Binder mutations against Helicobacter RsfS

The target was the ribosomal silencing factor RsfS from Helicobacter.

Target sequence: MQENRQEAIEVICQIIEDKKGEDIEIFNLKDTDYFVDFVVIATALIDRHAMALLEELKKQLKAKGESFFHIDEENPDWIVIDLGDIIVHLFTENQRKKFNLEEFLQKLLQEKERKDKNV

Starting minibinder: NKEREAMKGLYRKLLRLIRRYAKIADDEEDAKEEIKDAIEDLIEEAGELDDEPMREIFEGLAEFFLEAMQ

The predicted pose of the binder on its target:
């Protein structure tokens, strides 16, 4: 188990909590066939709040030695921070409800658990 | 392996497309339809790869997003 990646997840969640991001969900997808190992989803109140969360994440993760594969910040309603093996989604509430990505990931994990029970 | 990396590439393209869709104004129907068509093209590309478990997840995710775009 990569201890460094668990530490990165904890730092990400702590930053989001400290900056008042809401409804943080962490999806550990390592035991699935998903495209990345972890997805973190959180809600920002408004555009300015989403950008403040992003800036603090960039600052503190860069200081911890993280490299960014890509940061998609053109739409503050839905920011994507791609660390390669970890993706952080920052949504406003309306966008989070519209696309409901967490429902897809929850079903993926439930299906994986069901298959493991039958093996 | 090369097929896993190809699937990850398609995944990242999918995320970029859906986020472009989310930014398009409601009355820009031609632009929205172009995004939907591009997502359908990605599903077809994924269908040509041999990693069936990742392909099924990709197709499921892409279809999930297409439903949200309705």
């Amino acid at each position: 188990m990569q201890e460094n990646r668990q530490e990165a997840i904890e730092v990400i969640c702590q930053i989001i909590e400290d900056k008042k991001g809401e409804d943080i969900e962490i999806f550990n997808l390592k035991d699935t066939d998903y495209f990345v190992d972890f997805v973190v989803i959180a809600t920002a109140l408004i555009d300015r709040h989403a950008m403040a969360l992003l800036e603090e994440l960039k600052k503190q993760l860069k200081a911890k030695g993280e490299s960014f594969f890509h940061i998609d910040e053109e739409n503050p309603d839905w920011i994507v921070i791609d660390l390669g093996d970890i993706i952080v989604h920052l949504f406003t509430e309306n966008q989070r409800k519209k696309f409901n990505l967490e429902e897809f990931l929850q079903k993926l994990l439930q299906e994986k658990e069901r298959k493991d029970k039958n093996v | 392996n090369k097929e896993r990396e190809a699937m990850k590439g398609l995944y990242r393209k999918l995320l970029r497309l859906i986020r472009r869709y989310a930014k398009i104004a409601d009355d820009e129907e031609d632009a929205k339809e172009e995004i939907k068509d591009a997502i359908e093209d990605l599903i077809e590309e994924a269908g040509e790869l041999d990693d069936e478990p990742m392909r099924e997840i990709f197709e499921g995710l892409a279809e999930f997003f297409l439903e949200a775009m309705q």

Nothing was assayed; all structures and effects on binding were predicted by a model.

1. The R12E/L61F variant was dropped, as it was predicted to bind worse than the starting design. On binder helix 1, R12 had packed on target F69, formed a salt bridge with D82 and hydrogen-bonded to the G84 backbone. Glutamate lost all that and put like charges together, a likely penalty. On helix 3, F61 added target L101 to leucine's contacts with Y34 and F104.

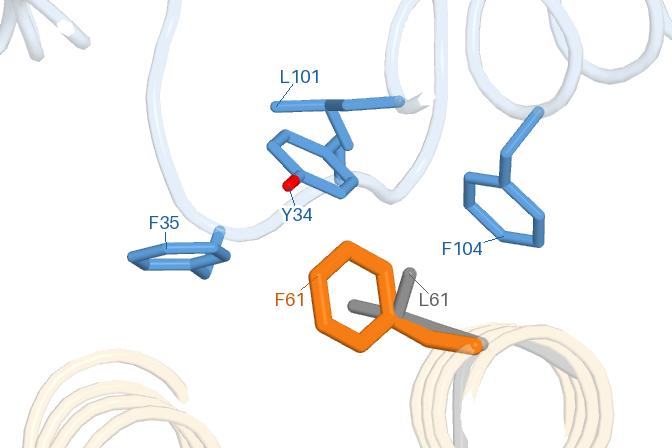
L61F beside target Y34, F35, L101 and F104, with the old side chain gray, the new one orange and target residues blue. Here and below, any dashes link polar atoms that lie close in one sampled model; the text counts only contacts that most of the models share.

2. R12Q with F64Y was probably a worse binder, by prediction. Neutral glutamine gave up arginine's contacts and rested on target H70. On helix 3, F64 had lain against target N100, E103 and F104; tyrosine lost E103 but hydrogen-bonded to the N100 backbone.

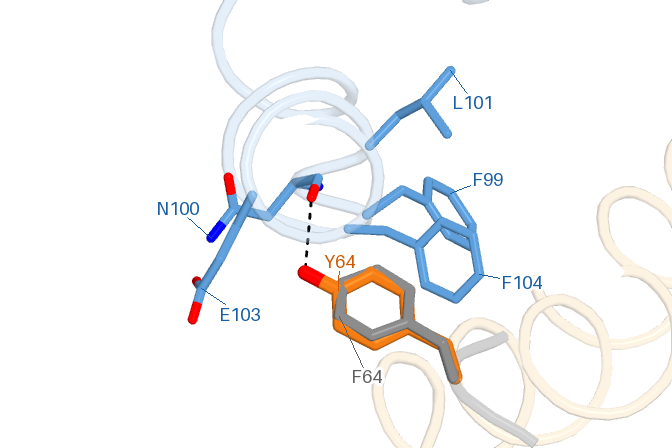
F64Y beside target N100, E103 and F104.

3. With R12K and F64L, predicted affinity fell. Lysine kept the salt bridge to target D82 but missed F69 and G84, hinting that charge alone could not replace arginine's broad, hydrogen-bonding tip. The smaller L64 reached only target F104, which may also have mattered.

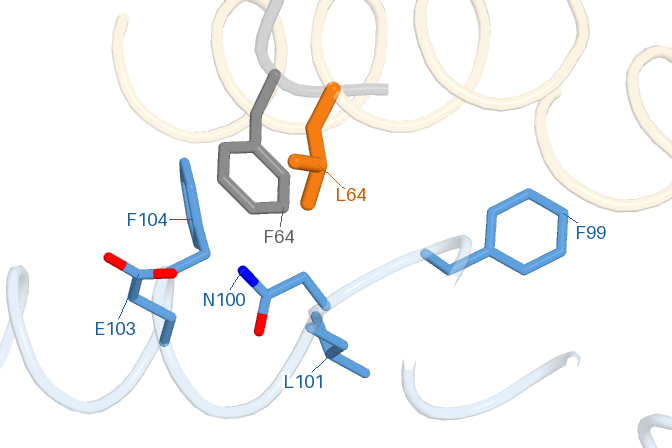
F64L beside target N100, E103 and F104.

4. A6K and F64H left the binder about equally good in the model, and neither was kept. Position 6, on helix 1, had no steady target contact either way. Histidine held on to target F104 and traded packing on N100 and E103 for hydrogen bonds to the F99 and N100 backbone, possibly an even exchange.

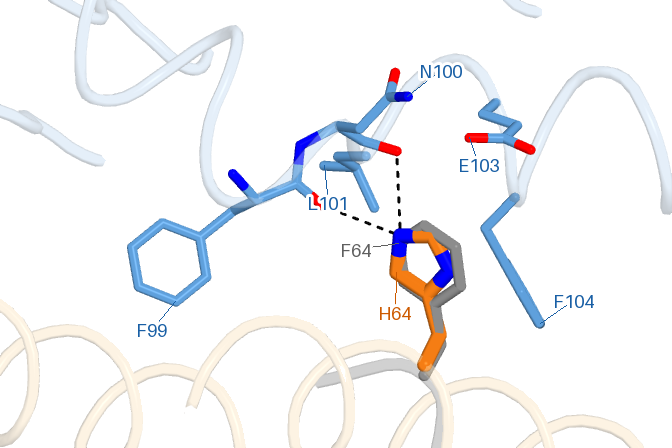
F64H beside target F99, N100, E103 and F104.

5. The Y11R/F64Y variant was predicted to bind far worse. On helix 1, Y11 had nestled against target Y34, F35 and I87, with a hydrogen bond to Y34. Arginine kept only F35 and found a salt bridge to D82, apparently a poor substitute for a ring in this greasy patch. Y64 hydrogen-bonded to the target backbone at F99 and N100.

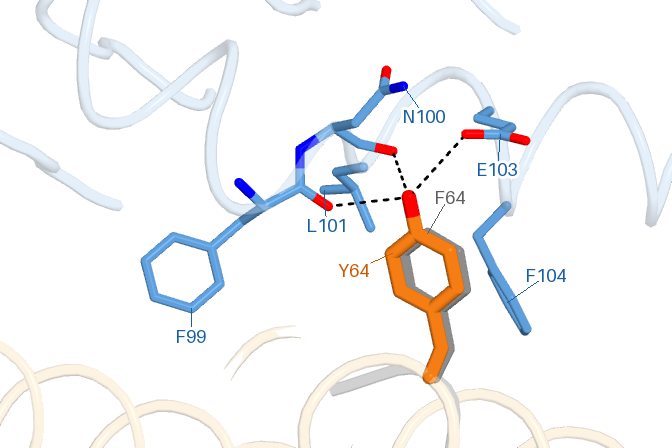
F64Y near target F99, N100 and F104.

6. The M7G/R19Q variant was dropped for weaker predicted binding. Both sites lay on helix 1. M7 had leaned on target F35, which glycine, also a poor helix former, hardly reached. Q19 preserved arginine's packing on target D72, W78 and V80, but exchanged the D72 salt bridge for a hydrogen bond to the W78 backbone.

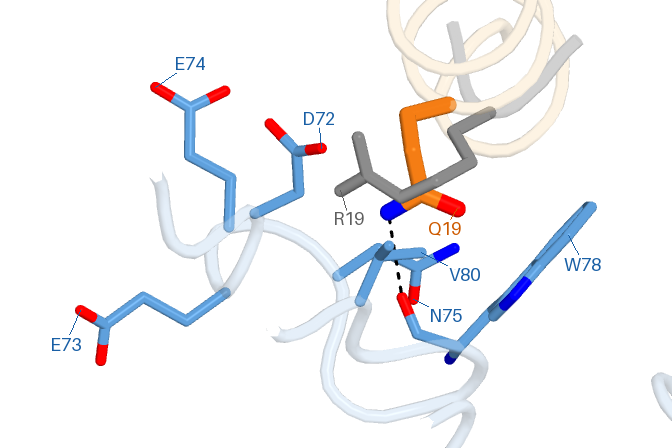
R19Q beside target D72, W78 and V80.

7. Y11V with F64L came out of the model as a much worse binder. Valine touched target F35 but lost Y34 and I87, and L64 again met only F104. F64L had been part of a smaller loss in variant 3, so the missing tyrosine was the likelier problem: a short hydrophobic side chain seemed insufficient.

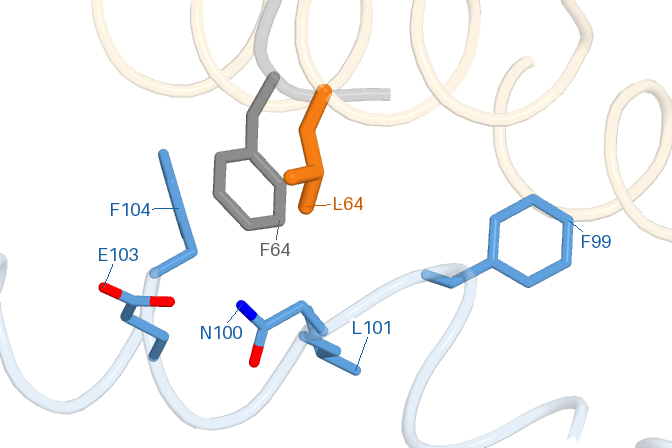
F64L near target N100, E103 and F104.

8. With R19F and F64Q, computed affinity went down. F19 lay along target residues D72 to N75, losing the salt bridge and leaving W78 and V80, so its ring faced mostly polar surface. Q64 made the same target backbone bonds as histidine had, while binder F65 lost contact with target L101.

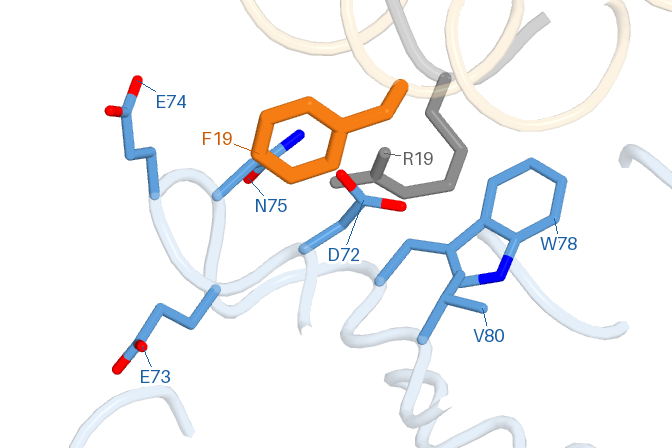
R19F beside target D72, E73, E74, N75 and W78.

9. R4K and Y11D left a weaker binder in the prediction. R4, on helix 1, had no steady contact, and lysine only grazed target Y34, F35 and D37. Aspartate retained just F35 from tyrosine's partners, again suggesting that the patch needed the ring. Binder R12 also lost target F69 and G84.

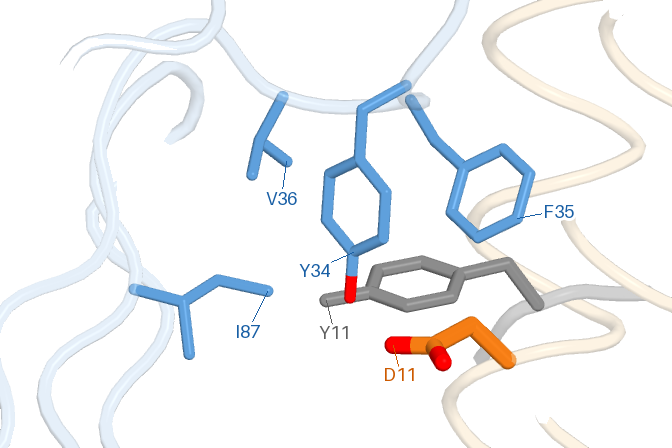
Y11D beside target Y34, F35 and I87.

10. The I57T/L61V variant was expected to bind much worse. On helix 3, I57 had fitted among target D33, Y34, F35, F104 and L108. The smaller, more polar threonine lost F35 and F104, while V61 lost Y34. Together they probably left this hydrophobic cluster underfilled.

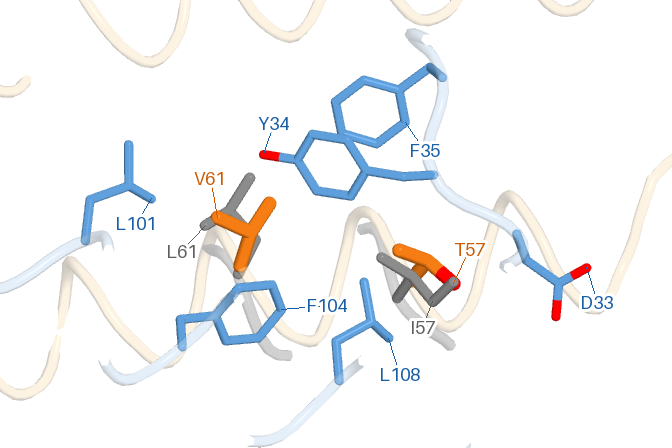
I57T and L61V beside target D33, Y34, F35, F104 and L108.

11. The R12K/I57Y variant was dropped, with far worse predicted binding. K12 kept only the salt bridge to target D82. Y57 touched target T32, D33 and L108 but none of the aromatics, and binder M54 and F58 came off target F35. R12K had accompanied a milder loss in variant 3, which pointed to an oversized residue at 57.

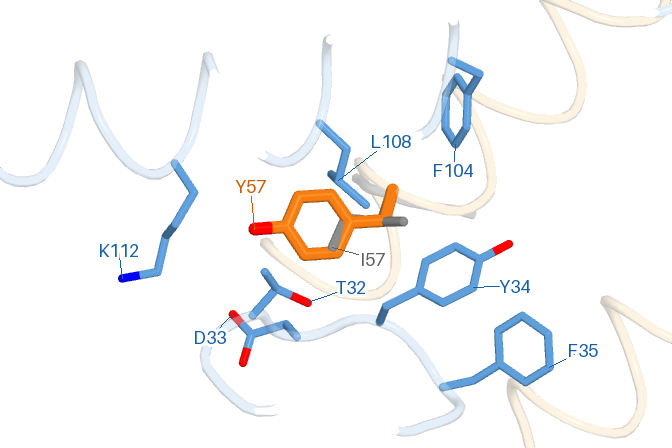
I57Y beside target T32, D33, Y34, F35, F104 and L108.

12. K23M with F64H was probably a better binder, according to the model, and became the running best. Near the end of helix 1, methionine replaced lysine's hydrogen bond to the target E74 backbone with packing on E74, and kept N75. H64 repeated its bonds to the target F99 and N100 backbone. F64H had been neutral alongside A6K, so K23M may have made the difference, though neither was tried alone.

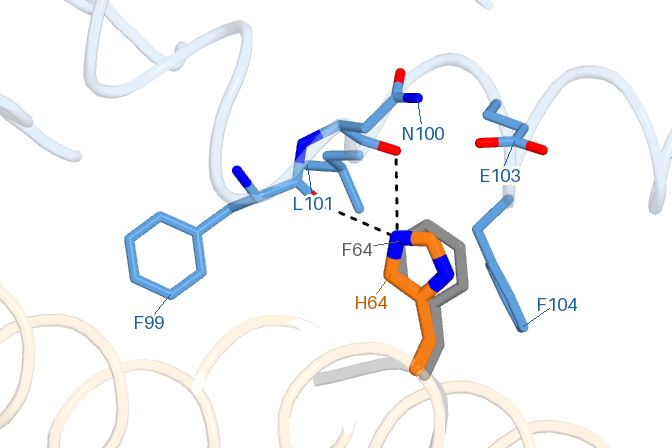
F64H near target F99, N100 and F104.

13. With M23I and A68L, predicted affinity fell below the new running best. Branched isoleucine kept target N75 but lost E74. On helix 3, L68 still touched target F99, but alanine's backbone hydrogen bond to K98 disappeared, perhaps because the extra bulk held the helix away.

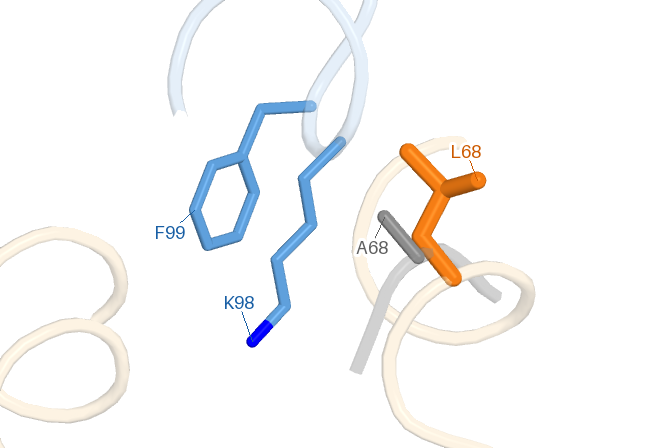
A68L beside target K98 and F99.

14. R19G and H64F left the binder weaker in the model. Glycine gave up arginine's hold on target D72, W78 and V80, and restoring phenylalanine removed histidine's backbone bonds. Binder I18 and A22 also lost target F99, suggesting a general loosening at this end of the interface.

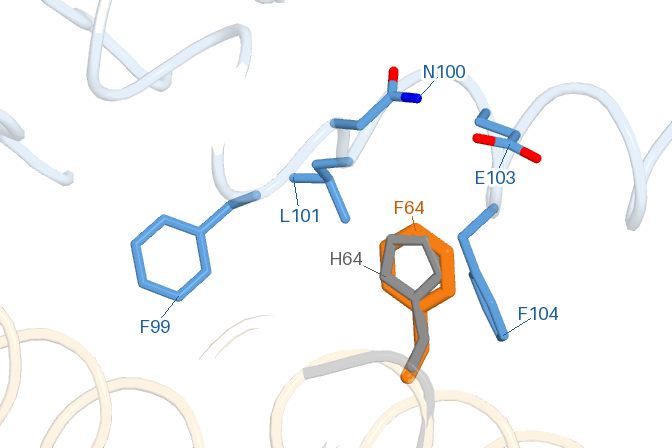
H64F beside target F99, N100 and F104.

15. The I57W/A68S variant was predicted to bind far worse. Tryptophan touched target Y34, F35 and L108 but lost D33 and F104, and binder Y11 parted from target Y34, as if the large ring had wedged the surfaces apart. S68 stayed on target F99 without the K98 bond.

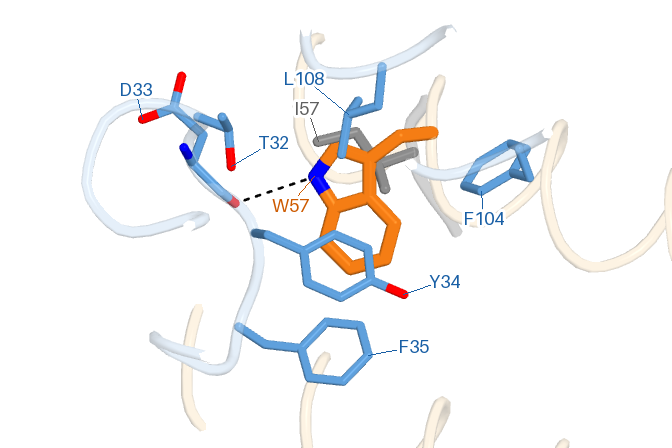
I57W beside target D33, Y34, F35, F104 and L108.

16. The R12V/L15F variant was dropped as a poorer predicted binder. Valine made none of arginine's contacts. On helix 1, L15 had only brushed target I87 and H89, whereas phenylalanine packed on F35, W78 and H89. That packing apparently could not offset losing R12 and the hydrogen bond from binder Y11 to target Y34.

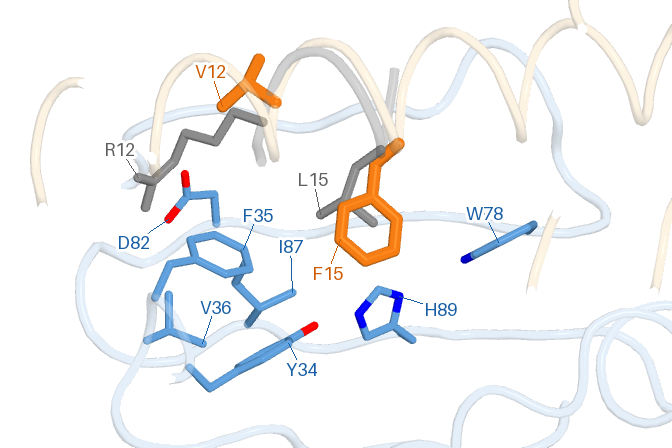
L15F and R12V beside target F35, W78, D82, I87 and H89.

17. R19T with I24L was modelled as a better binder and became the running best. Threonine gave up the salt bridge and target V80, but hydrogen-bonded to D72, stayed on W78 and bonded to N75 through its backbone. Binder R16 gained a hydrogen bond to target H70, and binder A22 reached target W78 and Q95, so the shorter side chain may have allowed a closer fit. Loop position 24 had no steady contact either way, though an indirect contribution remained possible.

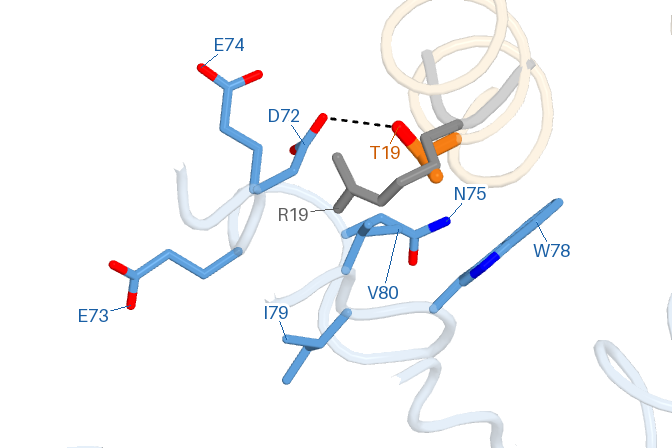
R19T beside target D72, N75, W78 and V80.

18. With M7D and Y11E, predicted affinity declined. D7 lost target F35, and E11 kept F35 but lost Y34 and I87. Binder M54 and I57 also came off F35. Two acidic side chains presumably suited this hydrophobic surface poorly.

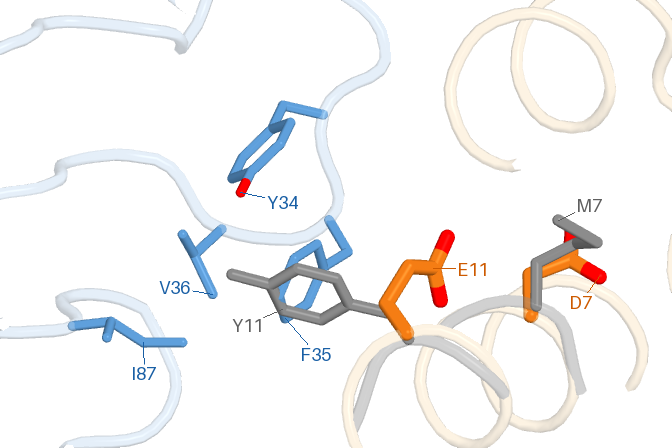
Y11E and M7D beside target Y34, F35 and I87.

19. M7N and M23F left a weaker predicted binder. N7 still touched target F35, and F23 added P76 to methionine's contacts with target E74 and N75. Binder R12 lost its bond to the target G84 backbone, but the contacts offered no clear explanation.

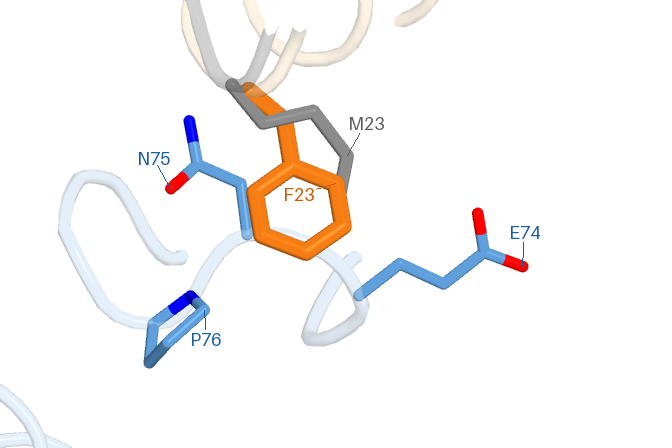
M23F beside target E74, N75 and P76.

The best design overall was variant 17, carrying R19T, K23M, I24L and F64H. It was predicted to bind far better than the starting design, with a confidently modelled interface.

Final sequence: NKEREAMKGLYRKLLRLITRYAMLADDEEDAKEEIKDAIEDLIEEAGELDDEPMREIFEGLAEHFLEAMQ

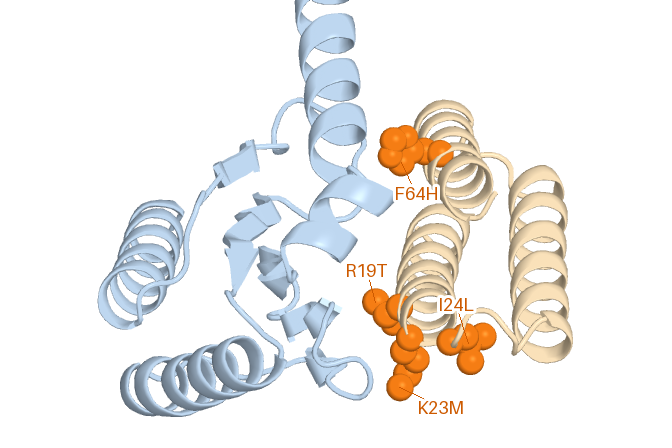
The final complex, with the target pale blue, the binder pale orange and side chains that differ from the start as orange spheres.

Because mutations came in pairs, the preferences at single positions were inferences. The predictions favored isoleucine at binder position 57, filling the target's Y34, F35, F104 and L108 cluster; every smaller or bulkier replacement lost F104 and accompanied a large predicted loss. They favored tyrosine at 11 for target Y34, F35 and I87, methionine at 7 over F35, and arginine at 12 to engage F69, D82 and G84 together.

At the other end, the predictions favored a small hydrogen-bonding residue at binder position 19, reaching both target D72 and W78, and methionine at 23 along target E74 and N75. Histidine at 64 fitted the target's F99 and N100 backbone while touching F104, and alanine at 68 sat against K98 and F99. The changes to avoid, by prediction, were resizing I57, replacing Y11 with a charged or short side chain, putting acid near target D82, and placing glycine at these helical contacts.